# Fitting a nanobody to a strand surface of Vibrio TrbG

The chosen site on the conjugative transfer protein TrbG from Vibrio poses a problem of mixed chemistry. Its strands display leucine and isoleucine beside threonine, glutamine and histidine, and the bordering loops carry charges of both signs. A binder has to cover the greasy side chains without stranding their polar neighbors.

Target sequence: MNSLYERQETEKEAKQISDGLSIDDLNFEYEVEGNTHFTPVRVYNNSKKTILEMPRSVETNKLPSLLVINAGQRELINYRFRNGKFIVDGLPDHIALLLGTEDHQQTVLIKRKEGE

Starting nanobody: QVQLVESGGGLVQAGGSLRLSCAASGSSIKGFDSGWYRQAPGKQRELVAAIYNDVITYYADSVKGRFTISRDNAKNTVYLQMNSLKPGDTAVYYCNLLRVIDNAEQEYWGQGTQVTVSS

The two are predicted to dock like this:
């Protein structure tokens, strides 16, 4: 399978998901905590999916692992990384992005703001 | 390899306070994110509080403003200060350490300490 072709198709899919959304249909009410090379630039949802727009530095570094917490419970949720974005199937209460080495853990915490 | 021992649970009257401790051995807690979970009879274990990178905290809505998580890296111990306790806080409380290295999770749990809040 041609990796360049596959990359172009993946980028087109992610752009269509993002570009198919009106700004009025998006909810940006998130708190993002953590100062790392993989801290999202923006976080929003369209009432069905959560989008984490990632900085360009993740293109040349390891991607963090994504942990989802809903109602106090860790859940296995489908997600994918396309066109510089994590695309998460759902609206979790919070997401942790984790990337560590032997003695150094980096974590970014992303929480939905309640009805503000 | 890493062992966690919780202490400080017990019976307390509603409105009272308890401080839970989680002493770690076998590795330094400094390289881990830390959490407290609880499990009431017949319910699933739920995250109550977490501390990430020693500075970023999370609290479940049901405990915000009443519970405070903290760490003492020199004592290799994680704490949960629980104030204004309610009968609904009755549960076994578990300490948790988690880190991810090379996409591999290392997660450790204590055996738990019982907290019972009487009305």
């Amino acid at each position: 399978m041609n990796s360049l072709y596959e990359r172009q198709e993946t980028e087109k899919e992610a752009k269509q998901i993002s570009d198919g959304l009106s700004i009025d249909d998006l909810n940006f009410e998130y708190e993002v905590e953590g100062n790392t090379h993989f801290t999202p630039v923006r976080v929003y949802n369209n009432s069905k999916k959560t989008i984490l727009e990632m900085p360009r530095s993740v293109e040349t570094n390891k991607l963090p692992s994504l942990l989802v917490i809903n109602a106090g419970q860790r859940e296995l949720i489908n997600y994918r990384f396309r066109n510089g974005k994590f695309i998460v199937d759902g609206l979790p209460d919070h997401i942790a992005l984790l990337l560590g080495t032997e003695d150094h853990q980096q974590t970014v915490l992303i929480k939905r703001k309640e009805g503000e | 390899q890493v062992q966690l021992v919780e202490s400080g649970g017990g019976l307390v009257q509603a409105g009272g306070s308890l401080r839970l401790s989680c002493a770690a051995s076998g590795s330094s807690i400094k390289g881990f994110d830390s959490g407290w979970y609880r499990q009431a009879p017949g319910k699933q274990r739920e995250l109550v509080a977490a501390i990430y990178n020693d500075v970023i905290t999370y609290y479940a809505d049901s405990v915000k403003g009443r519970f405070t998580i903290s760490r003492d890296n020199a004592k290799n111990t994680v704490y949960l200060q629980m104030n204004s306790l309610k009968p609904g806080d009755t549960a076994v409380y578990y300490c948790n350490l988690l880190r991810v290295i090379d996409n591999a999770e290392q997660e450790y749990w204590g055996q738990g300490t019982q907290v019972t809040v009487s009305s």

Every complex here is a model, and every binding outcome is a prediction drawn from such models. Residues are numbered sequentially along each chain, not by an antibody scheme. Each variant is compared with the parent, the best design up to that point.

## 1. Binder position 33

Histidine in place of Asp33, in CDR1, is predicted to boost binding. The aspartate hydrogen-bonds to target Gln105 and Thr107, whereas the histidine rests against target Leu98. A ring that is both polar and able to cover a leucine probably suits this boundary better than a carboxylate. This variant becomes the parent.

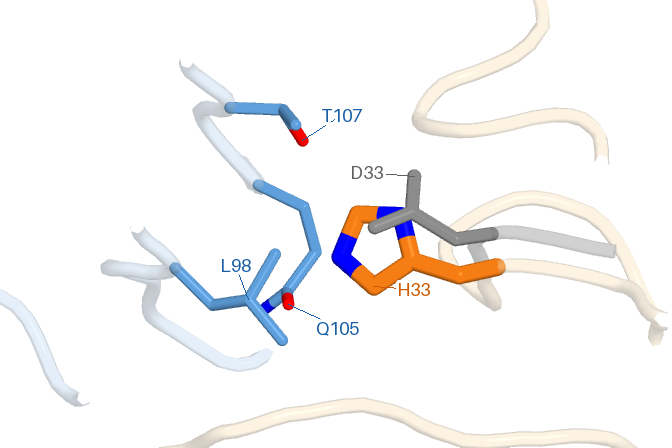
Histidine in place of Asp33 near target Leu98, Gln105 and Thr107, with the old side chain gray, the new one orange and target residues blue. Dashes in these pictures mark polar contacts in a single prediction; the description keeps to bonds found in a majority of the models.

## 2. Binder positions 52, 99 and 107

With histidine in place of Tyr52, leucine in place of Arg99 and proline in place of Glu107, the variant ranks far lower. In the parent, CDR2's Tyr52 hydrogen-bonds to target His94 and covers Ala96 and Thr107. In CDR3, Arg99 lies against target Gln105 and Glu107 grazes target Arg74. The variant has no reliable modeled placement, so the cause cannot be located.

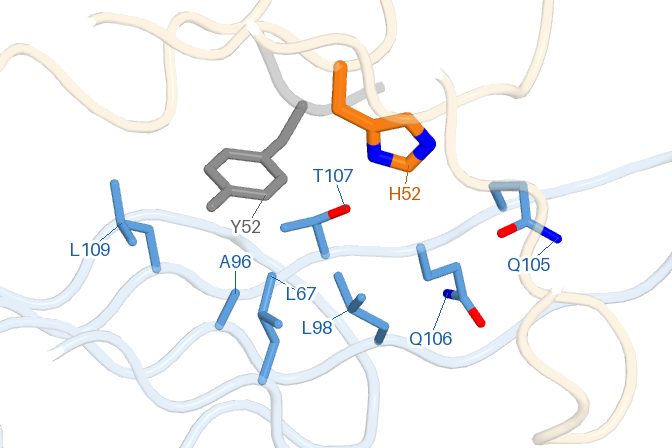
Histidine in place of Tyr52, overlaid on the parent's pose, near target Ala96, Leu98 and Thr107.

## 3. Binder positions 31, 57 and 58

Leucine in place of Gly31, isoleucine in place of Thr57 and phenylalanine in place of Tyr58 are together expected to enhance affinity. Phe58, in CDR2, keeps the tyrosine's contacts with target His94 and Lys111 and adds Leu109, a natural partner for a nonpolar ring. Leu31 only brushes the target and Ile57 makes no lasting contact, while the binder's Lys64 gains a salt bridge to target Glu114. No single edit can be credited, and all three pass into the new parent.

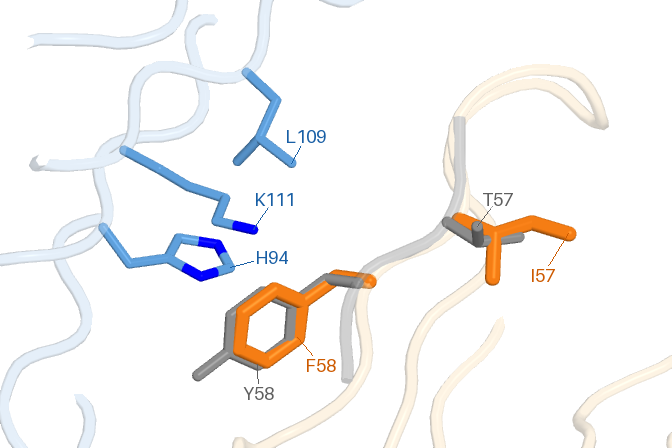
Phenylalanine in place of Tyr58 and isoleucine in place of Thr57, with target His94, Leu109 and Lys111.

## 4. Binder positions 56, 100 and 103

Glutamine in place of Ile56, leucine in place of Val100 and proline in place of Asn103 are predicted to diminish binding. Gln56 retains contact with target Glu33, Thr107 and Leu109 and adds a backbone hydrogen bond, while Leu100 reproduces the valine's contacts. Proline cannot replace the hydrogen bonds from Asn103 to target Ser65 and the Leu63 backbone, one plausible cost.

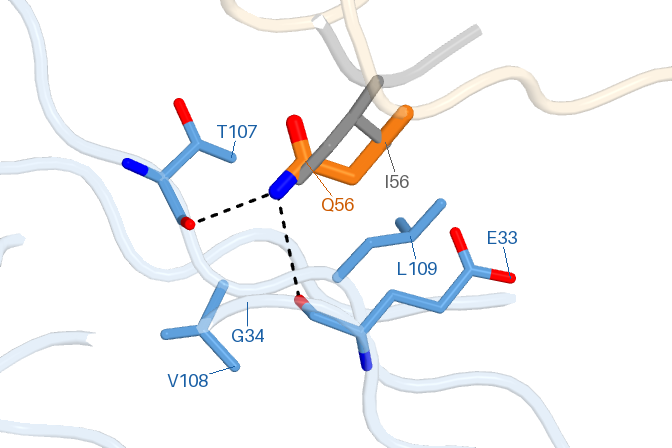
Glutamine in place of Ile56, with target Glu33, Thr107 and Leu109.

## 5. Binder positions 52 and 105

A variant with histidine in place of Tyr52 and proline in place of Glu105 ranks far lower. His52 turns toward target Gln105, giving up the tyrosine's hold on His94, Ala96 and Leu109, and the binder's His33 loses the contacts it makes with Gln105 in the parent. Proline also removes CDR3's salt bridge to target Arg74. Either edit could be responsible.

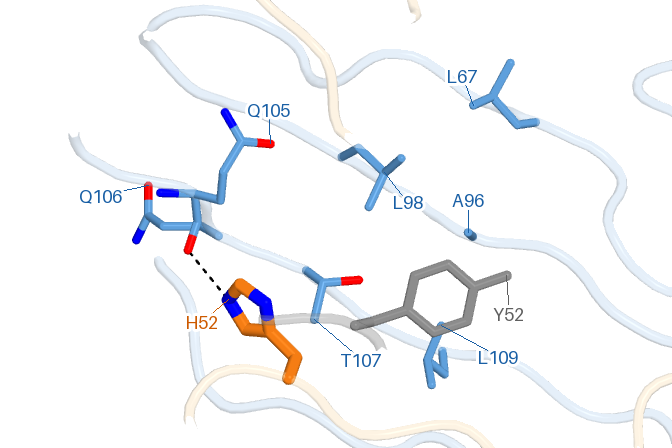
Histidine in place of Tyr52, with target Ala96, Gln105, Thr107 and Leu109.

## 6. Binder positions 56 and 100

Leucine in place of both Ile56 and Val100 is expected to reduce affinity. Both leucines keep the old contacts, and Leu56 also reaches target Val108. The binder's His33 loses its hydrogen bond to target Gln105, but otherwise the contacts do little to explain the decline.

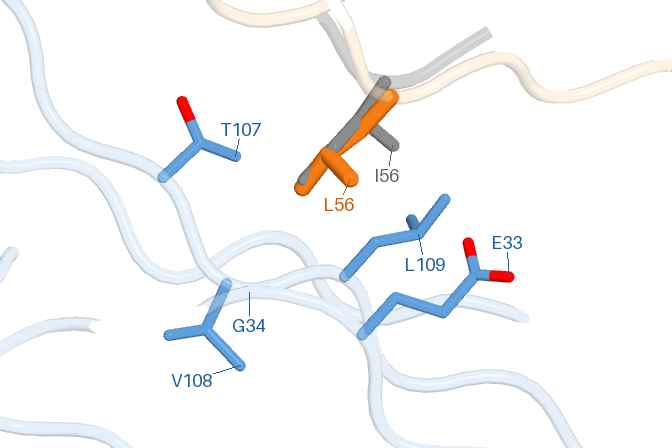
Leucine in place of Ile56, with target Glu33, Thr107, Val108 and Leu109.

## 7. Binder positions 56, 100 and 105

Valine in place of Ile56, lysine in place of Val100 and aspartate in place of Glu105 are predicted to diminish binding sharply. Modeling yields no trustworthy complex. Judging from the parent, lysine would bring a charge against target Leu98, and the shorter aspartate might struggle to reach target Arg74.

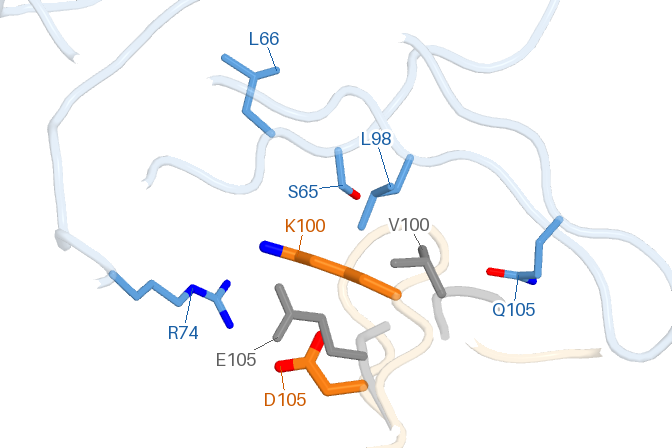
Lysine in place of Val100 and aspartate in place of Glu105, overlaid on the parent's pose, near target Arg74 and Leu98.

## 8. Binder positions 53, 58 and 105

With glycine in place of Asn53, tyrosine in place of Phe58 and alanine in place of Glu105, the variant ranks lower. Glycine forfeits a hydrogen bond to the backbone of target Gln105, and alanine forfeits the salt bridge to target Arg74. Tyr58 keeps target His94 but leaves Leu109 and Lys111. With all three positions losing contacts, their shares remain unknown.

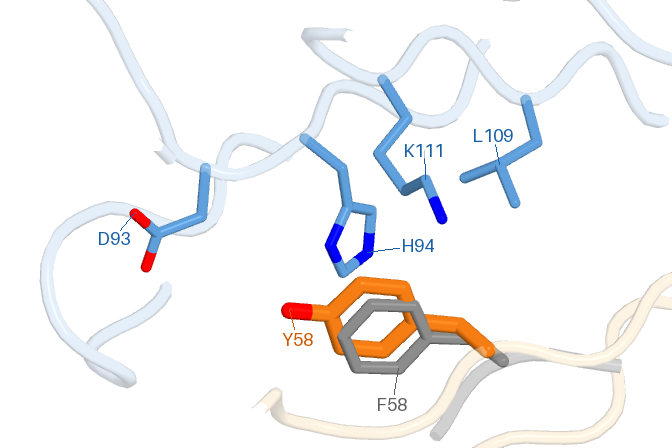
Tyrosine in place of Phe58, with target His94, Leu109 and Lys111.

## 9. Binder positions 53, 58 and 101

Leucine in place of Asn53, asparagine in place of Phe58 and threonine in place of Ile101 are expected to reduce affinity greatly. The model cannot settle on a binding position. The edits remove a hydrogen-bonding amide, the ring beside target His94, and some of the hydrocarbon that meets target Thr101 and Glu102, any of which may matter.

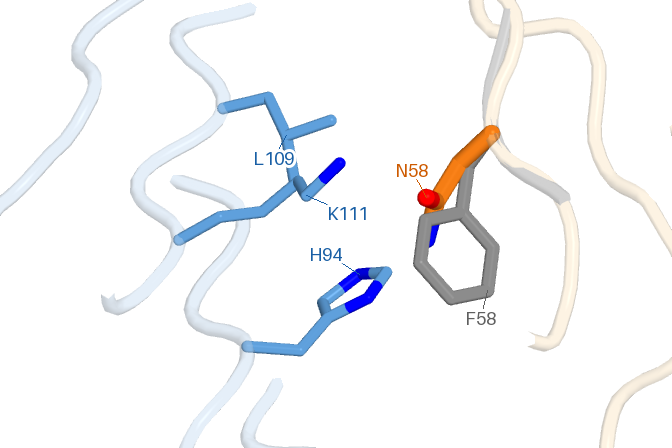
Asparagine in place of Phe58, overlaid on the parent's pose, with target His94, Leu109 and Lys111.

## 10. Binder positions 58, 100 and 102

Binding is predicted to diminish with valine in place of Phe58, tyrosine in place of Val100 and glycine in place of Asp102. The small valine reaches only target His94. Gly102 preserves a backbone hydrogen bond to target Gly100 but drops the salt bridge to Lys62. Tyr100 adds contact with target Ser65, apparently too little to compensate.

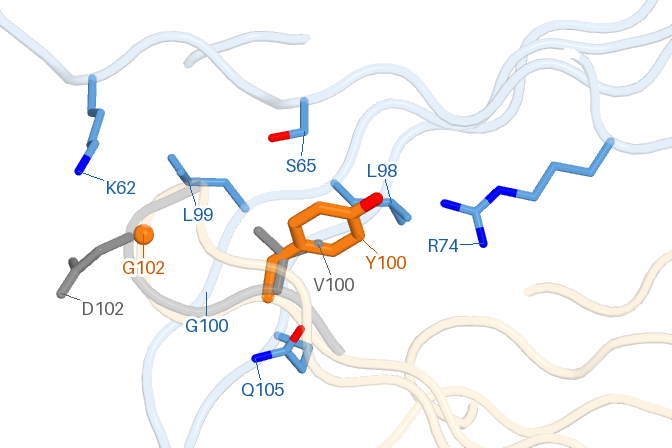
Tyrosine in place of Val100 and glycine in place of Asp102, with target Lys62, Ser65, Leu98 and Gly100.

## 11. Binder positions 52 and 58

Phenylalanine in place of Tyr52, combined with tyrosine in place of Phe58, is expected to enhance affinity. Phe52 lacks the hydrogen bond to target His94 and sits on Ala96, Leu98 and Thr107, a largely nonpolar patch. Tyr58 keeps target His94 and trades Leu109 and Lys111 for Ile69. The binder's framework Tyr37 gains a hydrogen bond to target Arg74, although the salt bridge to target Glu114 disappears.

Tyr58 also appears in the lower-ranking variant 8, so its value may depend on the accompanying edits. The pair is carried forward as the new parent.

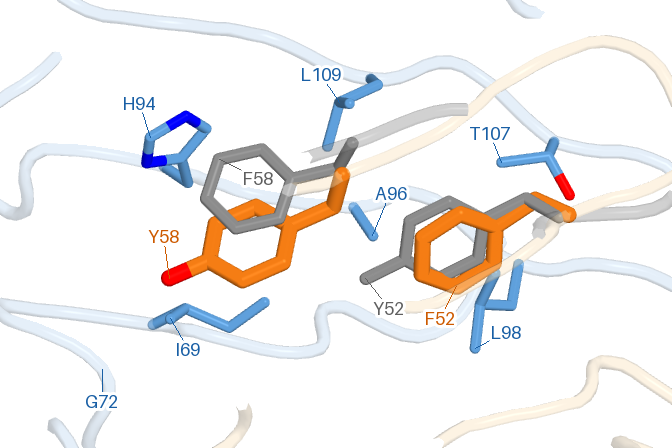
Phenylalanine in place of Tyr52 and tyrosine in place of Phe58, with target Ile69, His94, Ala96 and Leu98.

## 12. Binder position 58

Arginine in place of Tyr58 ranks far lower. It forms a salt bridge with target Glu33 and touches Leu109, but abandons Ile69 and His94, and the binder's Tyr37 separates from target Arg74. The new charge pair seems a poor exchange for the ring's packing.

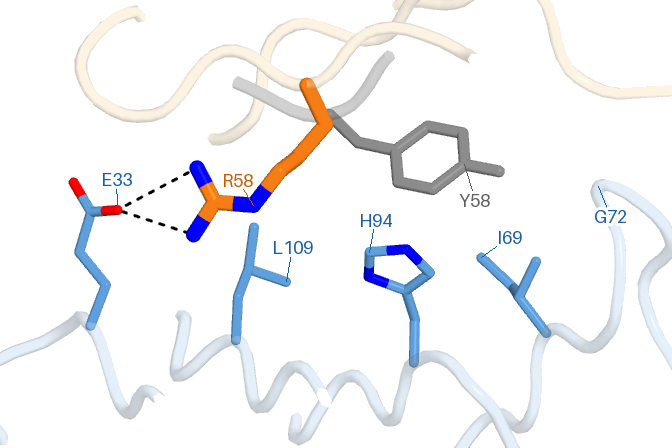
Arginine in place of Tyr58, with target Glu33, Ile69, His94 and Leu109.

## 13. Binder position 99

Lysine in place of Arg99 leaves predicted binding about the same. Both residues lie against target Gln105 and hydrogen-bond to the Glu102 backbone. Lysine adds a salt bridge to that glutamate, perhaps offset by the cost of shedding water from two charges. The parent keeps its arginine.

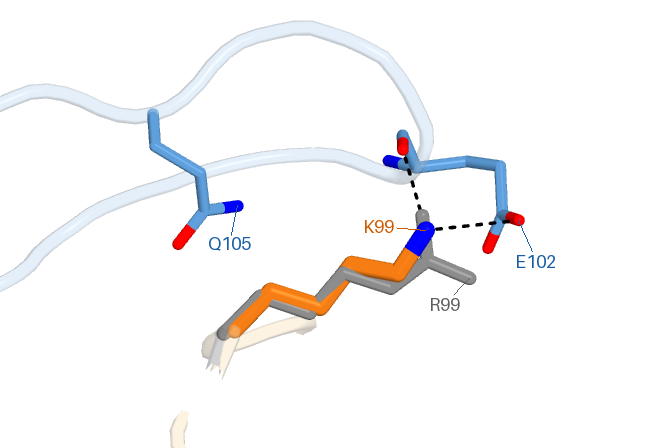
Lysine in place of Arg99, with target Glu102 and Gln105.

## 14. Binder positions 98 and 103

Phenylalanine in place of Leu98 and arginine in place of Asn103, both in CDR3, are expected to reduce affinity. The leucine makes only glancing contact, whereas Phe98 presses against target Leu67 and Arg74. Arg103 reaches target Tyr79 but gives up the hydrogen bonds to Leu63 and Ser65. Variant 4 loses the same bonds, which suggests they matter, though neither variant isolates them.

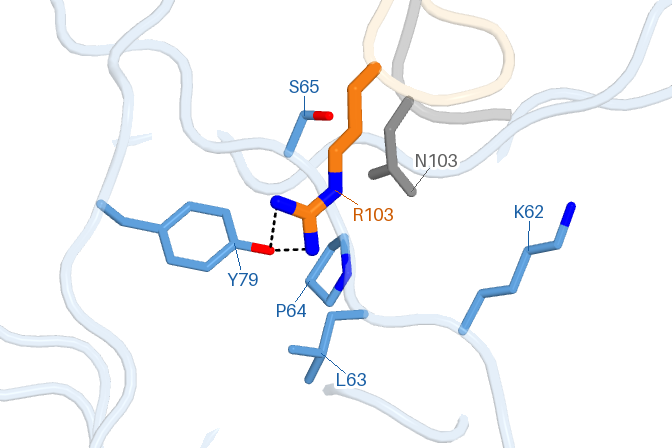
Arginine in place of Asn103, with target Leu63, Ser65 and Tyr79.

## 15. Binder position 33

Leucine in place of His33 is predicted to diminish binding substantially. In the parent, histidine touches target Leu98 and hydrogen-bonds to Gln105. Leucine cannot make that bond and ends up against target Ile69 as the whole nanobody shifts. Since aspartate also ranks below histidine, the position seems to need a ring's packing together with polarity.

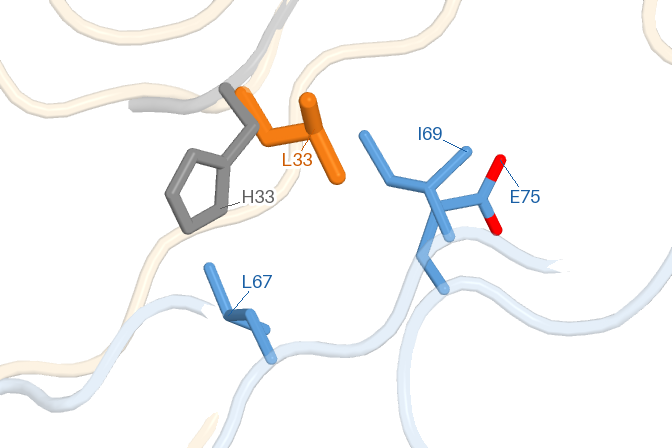
Leucine in place of His33, with the parent overlaid on the new pose, near target Leu67, Ile69 and Glu75.

## 16. Binder position 58

With histidine in place of Tyr58, the variant ranks far lower. The smaller, more polar ring keeps target His94 but exchanges Ile69 for Leu109. The binder's Leu47 also leaves target Ile69, and its Tyr37 loses the hydrogen bond to target Arg74. Aromaticity alone appears insufficient here.

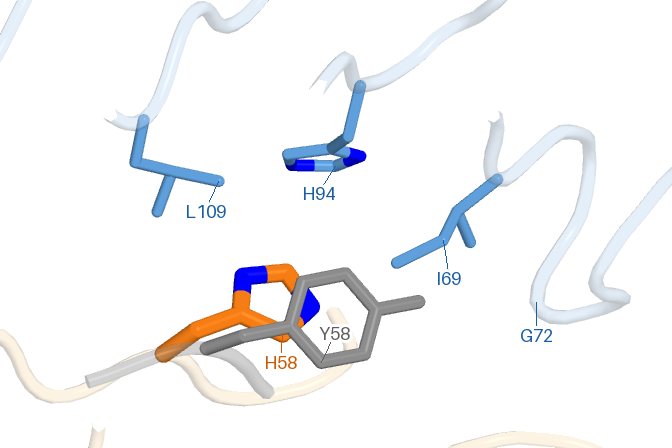
Histidine in place of Tyr58, with target Ile69, His94 and Leu109.

## 17. Binder positions 53 and 101

Leucine in place of Asn53 and glycine in place of Ile101 are expected to reduce affinity steeply. Leu53 touches target Gln105 but cannot supply the asparagine's hydrogen bond to Thr107. Glycine has no side chain to lay against target Thr101 and Glu102. Both CDR2 and CDR3 lose a foothold, and either could drive the result.

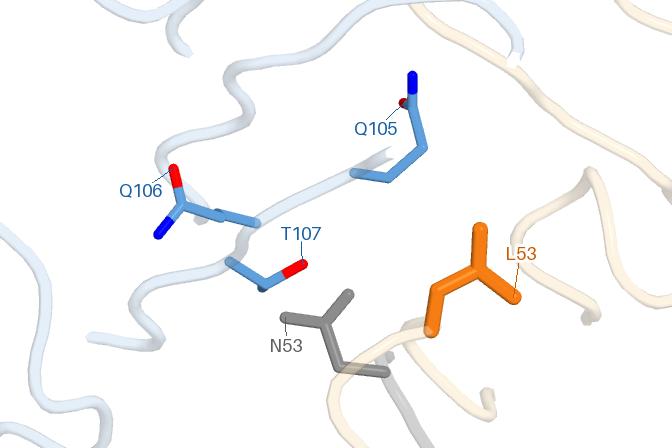
Leucine in place of Asn53, with target Gln105, Gln106 and Thr107.

## 18. Binder position 100

Leucine in place of Val100 ranks about level with the parent and is not adopted. Either side chain covers target Leu98, and the binder's backbone still hydrogen-bonds to target Gln105. This tolerance hints that the other edits account for the declines in variants 4 and 6, although those have an earlier parent.

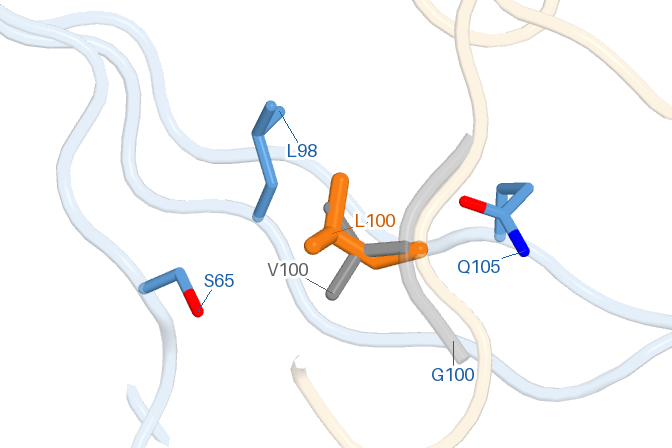
Leucine in place of Val100, with target Leu98 and Gln105.

## 19. Binder positions 58, 101 and 105

Glutamine in place of Tyr58, threonine in place of Ile101 and aspartate in place of Glu105 are predicted to diminish binding severely. No dependable docking emerges. The edits remove the ring against target Ile69 and His94, trim the side chain beside target Thr101, and shorten the acid facing target Arg74, but their effects cannot be separated.

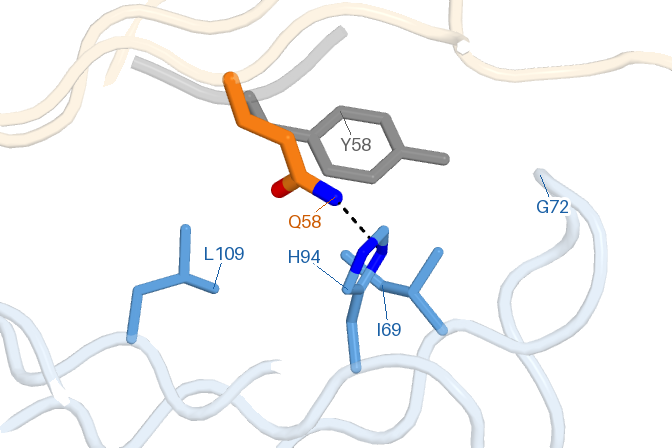
Glutamine in place of Tyr58, with target Ile69, His94 and Leu109.

## The resulting design

Variant 11 is the best overall, ranking far higher than the start with a confidently modeled interface. It carries leucine in place of Gly31, histidine in place of Asp33, phenylalanine in place of Tyr52 and isoleucine in place of Thr57. Position 58 is back to tyrosine.

Final nanobody: QVQLVESGGGLVQAGGSLRLSCAASGSSIKLFHSGWYRQAPGKQRELVAAIFNDVIIYYADSVKGRFTISRDNAKNTVYLQMNSLKPGDTAVYYCNLLRVIDNAEQEYWGQGTQVTVSS

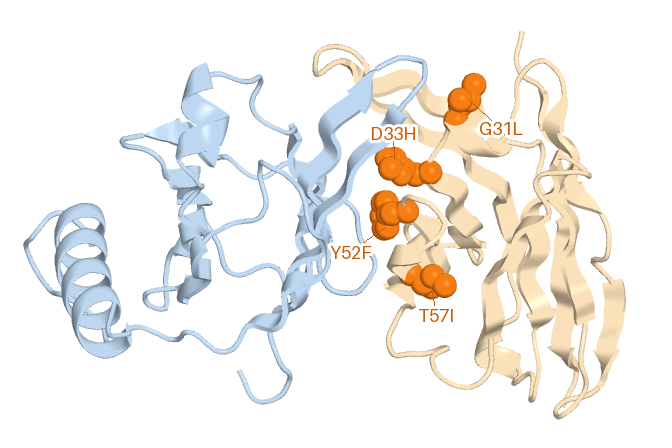
The whole final complex, with the target pale blue, the binder pale orange and side chains that differ from the start as orange spheres.

## What the target asks of a binder

The predictions favor three rings across the target's strands. Histidine at binder position 33 bridges nonpolar Leu98 and polar Gln105. Phenylalanine at 52 covers target Ala96, Leu98 and Thr107, paired with tyrosine at 58 against target Ile69 and His94. Single edits argue strongly against leucine at 33 and against arginine or histidine at 58.

Around these rings, the favored designs keep the binder's Ile56 against target Leu109 and Ile101 against target Thr101. They also keep hydrogen-bonding asparagines at 53 and 103, and acids at 102 and 105 facing target Lys62 and Arg74. The evidence for these comes from combined edits and is less certain. Position 99 accepts arginine or lysine, and position 100 valine or leucine.

The models discourage shrinking the packing side chains or stripping out these polar partners, and an added salt bridge does not by itself improve predicted binding.